Biochemist: An exposed protein strand needs hydrogen-bond partners for its backbone and cover for its greasy side chains. How can a 63-residue minibinder supply both to the flagellar assembly factor FliW from Acidithiobacillus?

The target is: MSMQATRFGPLDIDDEQIWTCAAPMPGFEDLRRFALLHVADQGPFLWLQSLEEPLISFLLVEGRHFALDYTGRPPFLRAEGSCITLVMVILPRQPEEGLQANALAPLCFQPESRQFGQWIVDTQQSGTAMPPVHGNTPPLALAGHILPLIAHQPLNPSSQVTAGAAQVLAIAL

The starting binder is: MKFDLEEVLEKIMEFYKNTSKEEIKEYGLFYLEGEDGYVMLGWYDKEKDILNFIVKPKEDVIQ

The two are predicted to dock like this:
């Protein structure tokens, strides 16, 4: 258990919450120690927070939000452990295109070893025609290895709200 | 870093008016842009039938 600098401020991170990168991510090859963060009541989004570079984090969701399922197993994970697939959320060039994911480069997490990596797949191992499946919570298989954060501060209608804490706006349908 | 909450609410309400409830439930995840370097990440909570957004600096989401 140690205090770590993050883009969410200093956080006390347990050893069970530290993930080791077993397969380098392109462009971020020197980053090896990460934490998975989930802000309470902020839905399906997870943050993969670097513990070496506090300003670097990646936004993840489960592949099922994009109807992605994968066959096979990445070579960098132990064969007898589980493999939980998350995908990196990519911002669109134009907002009407919506959130996107790289189907050929999922992140695979093995809670038994607390190792993960970016798996570059070919097109025969990626995707399925299944409909997307949406949920509000992180995957249960990773729950013991996710650091929960608390969201608060109701939004102030003034024009000078300073960003510092995540704020949630909700519309009943 | 600062953002204009009134502008954020206007953009969210515009999205809500221009998107059918069926599309919101089908797509599940949403993205909107503000003008001063902020983005809005959205998700549909089908258990509560609520469309949610969080506001983040764009730099927090770009990699």
């Amino acid at each position: 258990m140690s205090m770590q600098a993050t883009r969410f401020g200093p956080l006390d991170i347990d050893d069970e919450q530290i993930w080791t990168c077993a397969a380098p991510m392109p462009g971020f090859e020197d980053l090896r120690r990460f934490a998975l963060l989930h802000v309470a009541d902020q839905g399906p989004f997870l943050w993969l927070q670097s513990l070496e570079e506090p300003l670097i984090s990646f936004l993840l969701v489960e592949g099922r939000h994009f109807a992605l399922d994968y066959t096979g197993r990445p070579p960098f994970l132990r064969a007898e452990g589980s493999c939980i697939t998350l995908v990196m959320v990519i911002l669109p060039r134009q907002p009407e295109e919506g959130l996107q994911a790289n189907a050929l480069a999922p992140l695979c997490f093995q809670p038994e070893s607390r190792q993960f990596g970016q798996w570059i797949v070919d097109t025969q191992q990626s995707g399925t025609a299944m409909p997307p499946v949406h949920g509000n919570t992180p995957p249960l298989a990773l729950a013991g290895h996710i650091l929960p954060l608390i969201a608060h501060q109701p939004l102030n209608p003034s024009s000078q709200v300073t960003a510092g804490a995540a704020q949630v706006l909700a519309i009943a349908l | 870093m600062k953002f204009d909450l009134e502008e954020v609410l206007e953009k969210i309400m515009e999205f809500y008016k221009n998107t059918s409830k069926e599309e919101i439930k089908e797509y599940g995840l949403f993205y909107l842009e503000g003008e001063d370097g902020y983005v809005m990440l959205g998700w549909y909570d089908k258990e509560k039938d609520i469309l949610n957004f969080i506001v983040k600096p764009k730099e927090d989401v770009i990699q």

Structural biologist: The structures and binding effects we discuss are all predicted, not measured. The binder's third strand pairs with the target's L169 to L173 stretch, with its helices alongside, while its other strands cover a hydrophobic patch around the target's F45 and L91. Each design mutates the template, the best binder so far.

Biochemist: The binder's I50, in the third strand, rests on the target's A170. What does I50→M do?

Structural biologist: Predicted affinity rises, and this becomes the template. Methionine keeps A170 and adds the target's I171 and A172, probably because its longer, flexible chain reaches farther along that strand.

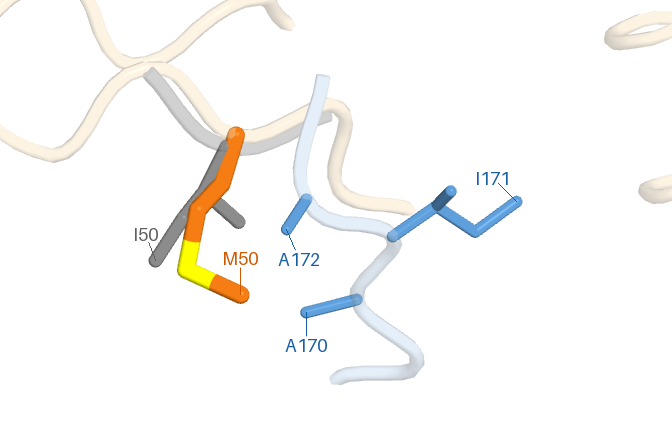
I50→M beside the target's A170, I171 and A172, with the old side chain gray, the new one orange and target residues blue. Dashes in these pictures mark polar contacts in a single prediction; the text follows the consensus of the predictions, so the two can differ.

Biochemist: V8, in the first helix, grazes the target's L169, and D49 makes a backbone hydrogen bond with its L173. What about V8→R with D49→K?

Structural biologist: The predicted loss is large, with no reliable pose. Arginine may suit the greasy surroundings badly, or the charge reversal may disturb the strand pairing, but the effects cannot be separated.

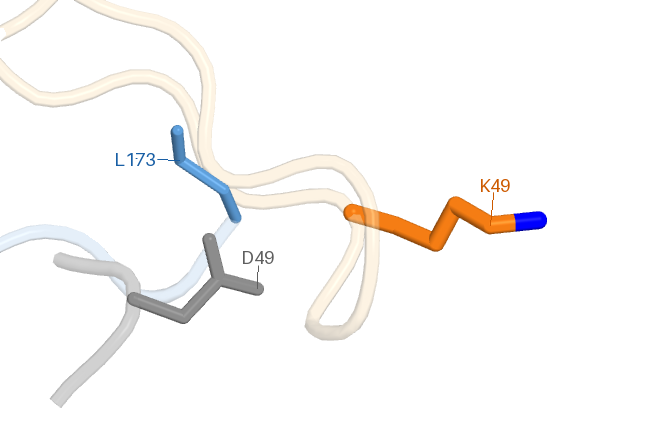
D49→K near the target's L173, overlaid on the template's pose.

Biochemist: Y44, in the second strand, lies against the target's L173. And Y44→I?

Structural biologist: The modelled interaction gets weaker. Isoleucine still touches L173, but the pose shifts. Although contacts form elsewhere, the binder's E26 and D45 lose hydrogen bonds to the target's H134 and N136. The ring may help position the binder.

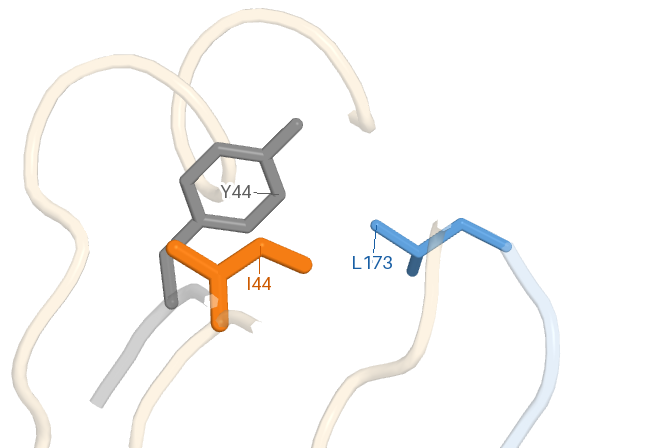
Y44→I beside the target's L173.

Biochemist: K56, in the third strand, only brushes the target's F8, Q42 and W47. How does K56→P fare?

Structural biologist: It is a far poorer predicted binder, with no convincing placement. Proline lacks an amide hydrogen and restricts the backbone, so it probably distorts the strand.

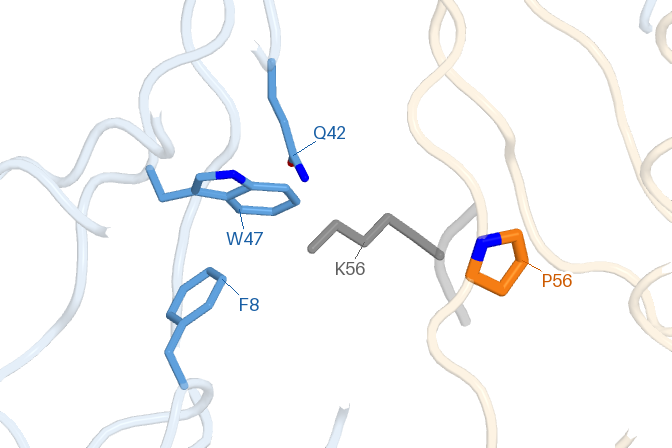
K56→P near the target's F8, Q42 and W47, overlaid on the template's pose.

Biochemist: L41, in the second strand, sits on the target's F45. What happens with L41→I?

Structural biologist: Predicted affinity falls sharply, and the pose becomes uncertain. Isoleucine is similarly greasy but branches nearer the backbone, so shape seems to matter here.

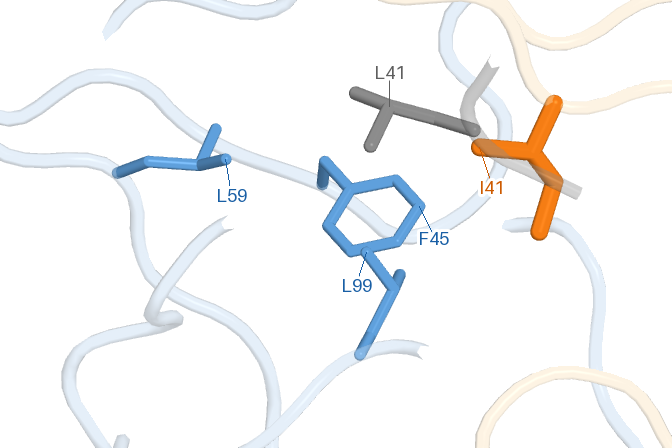
L41→I with the target's F45, L59 and L99.

Biochemist: F53, in the third strand, pairs through its backbone with the target's L169. What about F53→L?

Structural biologist: That brings a large predicted loss and no dependable pose. Leucine could make the same backbone bond, so the ring may supply packing that holds the strand in place.

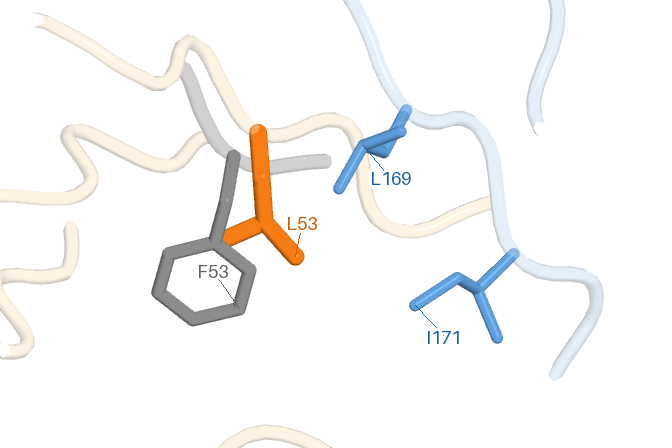
F53→L near the target's L169 and I171.

Biochemist: Y16, in the first helix, covers the target's I171 and L173. And Y16→L?

Structural biologist: This design is a poorer predicted binder. Leucine hardly reaches I171 and loses L173. Packing rearranges elsewhere, with the binder's L51 gaining L173 while its I12 loses the target's L169. The ring's reach probably helps span these side chains.

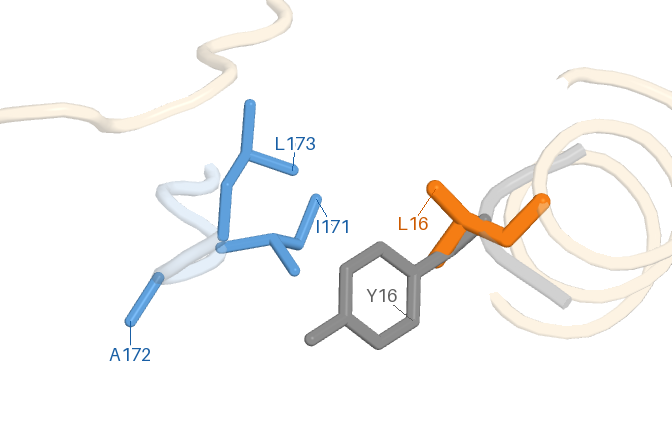
Y16→L near the target's I171, A172 and L173.

Biochemist: In the first strand, L29 nestles among the target's F45, V61, H65 and F66, and E33 meets its P95. What follows from L29→T with E33→L?

Structural biologist: The modelled interaction gets much weaker, leaving no trustworthy pose. Small, polar threonine would plausibly underfill that pocket, though either mutation could be responsible.

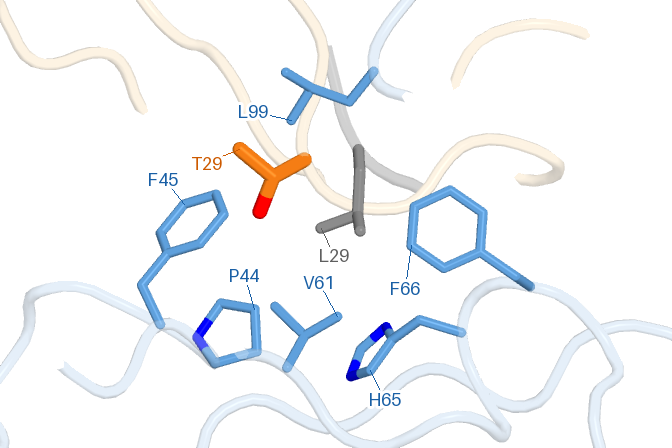
L29→T among the target's F45, V61, H65 and F66, overlaid on the template's pose.

Biochemist: E59, in the binder's tail, makes slight contact with the target's R7. What does E59→M do?

Structural biologist: Predicted affinity is essentially unchanged, so the template stays. Residue 59 now hydrogen-bonds to R7 through its backbone, which suggests that the glutamate's charge contributes little.

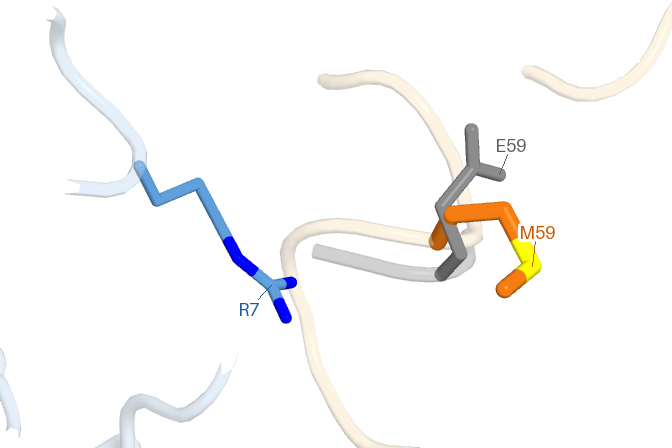
E59→M beside the target's R7.

Biochemist: Back to E33, against the target's P95. How about E33→Y?

Structural biologist: The predicted loss is severe, and the binder cannot be placed reliably. Aromatic rings often stack well on proline, so this contact doesn't explain it. Both designs replacing this glutamate with something more hydrophobic fare badly, hinting that the position favors polarity.

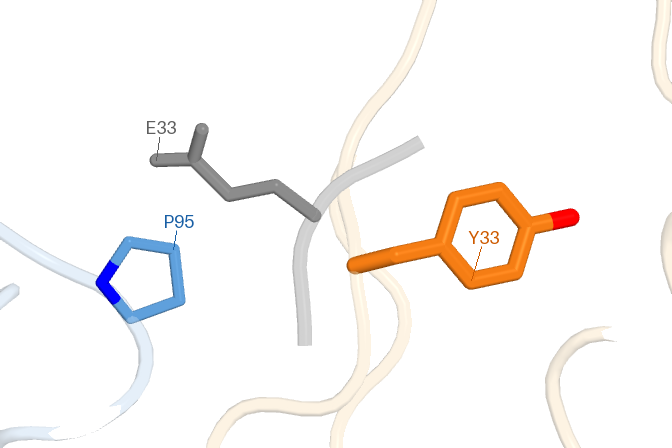
E33→Y near the target's P95, overlaid on the template's pose.

Biochemist: L51, in the third strand, meets the target's I171 through both backbone and side chain. The terminal Q63 skims the target's L55 to F58. What about L51→N with Q63→R?

Structural biologist: Predicted affinity falls steeply, with no credible pose. A polar amide against I171 could be costly, but the arginine may contribute too.

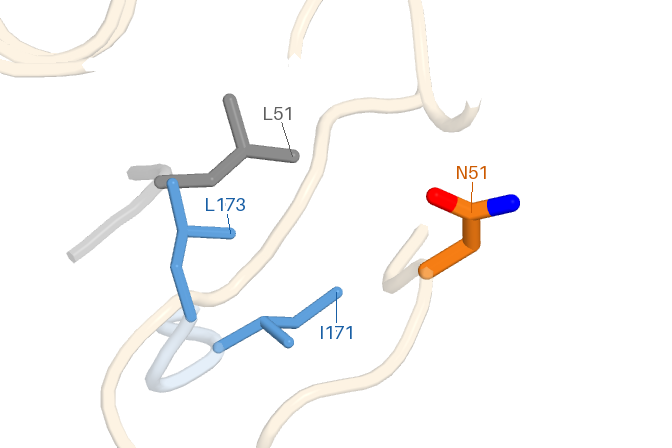
L51→N near the target's I171 and L173, overlaid on the template's pose.

Biochemist: Y31, in the first strand, lies against the target's L91, P92, P95 and L99. And Y31→R?

Structural biologist: It makes a much poorer predicted binder, without a settled pose. A flat ring suits these leucines and prolines, whereas arginine would probably bury an unpartnered charge.

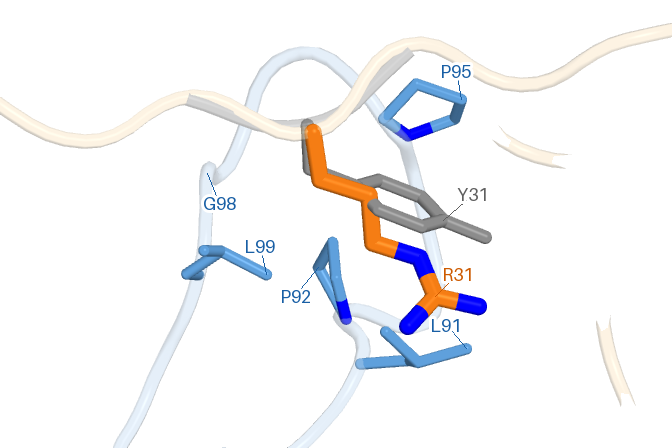
Y31→R among the target's L91, P92, P95 and L99, overlaid on the template's pose.

Biochemist: G28, in the loop before the first strand, just reaches the target's H134. What happens with G28→L?

Structural biologist: The modelled interaction gets far weaker, and no clear pose emerges. The loop may need glycine's backbone freedom, or simply lack room for a side chain.

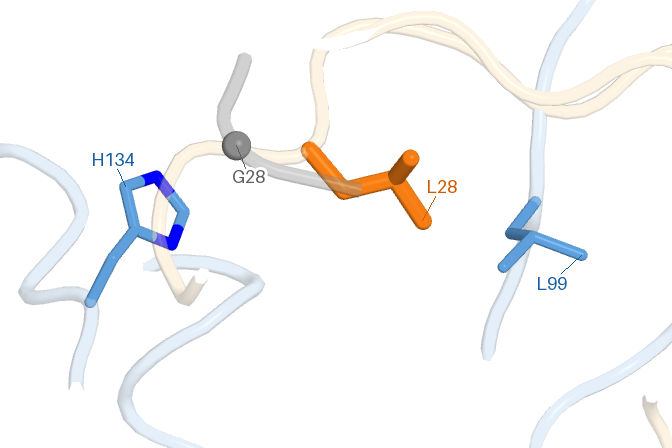
G28→L near the target's L99 and H134, overlaid on the template's pose.

Biochemist: Back to V8, which grazes the target's L169. How does V8→A fare?

Structural biologist: It gives a predicted gain and joins M50 in the template. Alanine also only grazes L169, so contacts don't explain the result. It favors helices more than valine does, which may steady the binder.

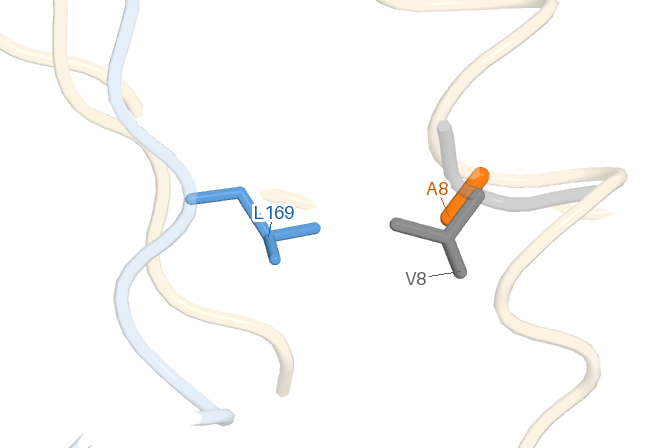
V8→A near the target's L169.

Biochemist: In this template, L41 contacts the target's L59 as well as F45. What does L41→I do here?

Structural biologist: Predicted affinity again falls a long way, with no reliable pose. The same result in both backgrounds supports a preference for leucine's shape.

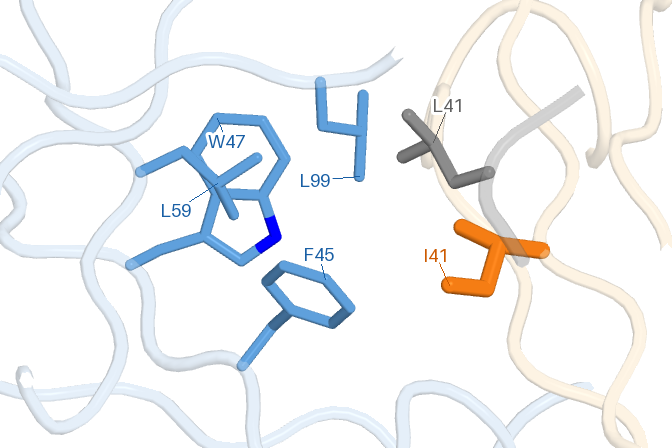
L41→I with the target's F45, W47, L59 and L99.

Biochemist: K2, at the binder's N-terminus, brushes the target's S158 and Q160, while L51 still pairs with and leans on its I171. What about K2→E with L51→M?

Structural biologist: The pair brings a heavy predicted loss and an uncertain pose. Both designs replacing L51 fare badly, so its shape may matter, but each carries another mutation.

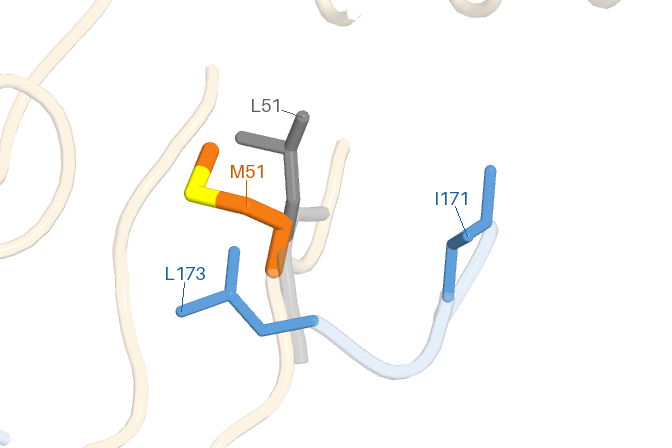
L51→M near the target's I171 and L173.

Biochemist: G34, in the first strand, has no steady contact with the target, and K46, in a loop, lightly touches the target's N136. And G34→L with K46→P?

Structural biologist: The modelled interaction gets stronger, and both mutations enter the template. Proline settles against the target's H134 and G135 and may stiffen its own loop. Leucine still makes no steady target contact, though it could stabilize its strand. Neither can be credited alone.

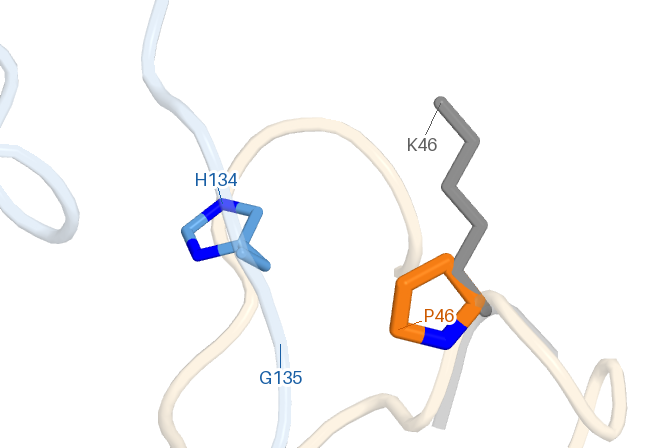
K46→P beside the target's H134 and G135.

Biochemist: Which design comes out best overall?

Structural biologist: The one carrying V8→A, G34→L, K46→P and I50→M. It is a far better predicted binder than the start, with a confidently modelled interface.

Its sequence is: MKFDLEEALEKIMEFYKNTSKEEIKEYGLFYLELEDGYVMLGWYDPEKDMLNFIVKPKEDVIQ

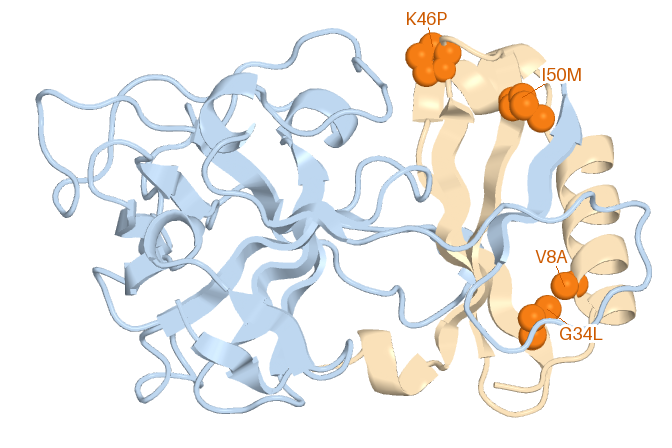
The final complex, with the target pale blue, the binder pale orange and side chains that differ from the start as orange spheres.

Biochemist: So what does this target want from a binder?

Structural biologist: The predictions favor a strand whose backbone, at binder positions 49, 51 and 53, pairs with the target's L173, I171 and L169. Around it they favor a flexible hydrophobic chain at 50, aromatic rings at 16, 44 and 53, alanine at 8 and, tentatively, leucine at 51.

On the hydrophobic patch, they favor leucine at 41, probably also at 29, and tyrosine at 31. The binder's W43 also covers the target's Q42 to F45, and its D60 forms a salt bridge with the target's R7, though neither is varied here. Glycine at 28 and glutamate at 33 look worth keeping, as does leucine at 34 together with proline at 46, while 59 tolerates methionine.

They argue against charge at 31, bulk at 28, proline at 56, isoleucine at 41 and trading those aromatic rings for smaller aliphatic side chains.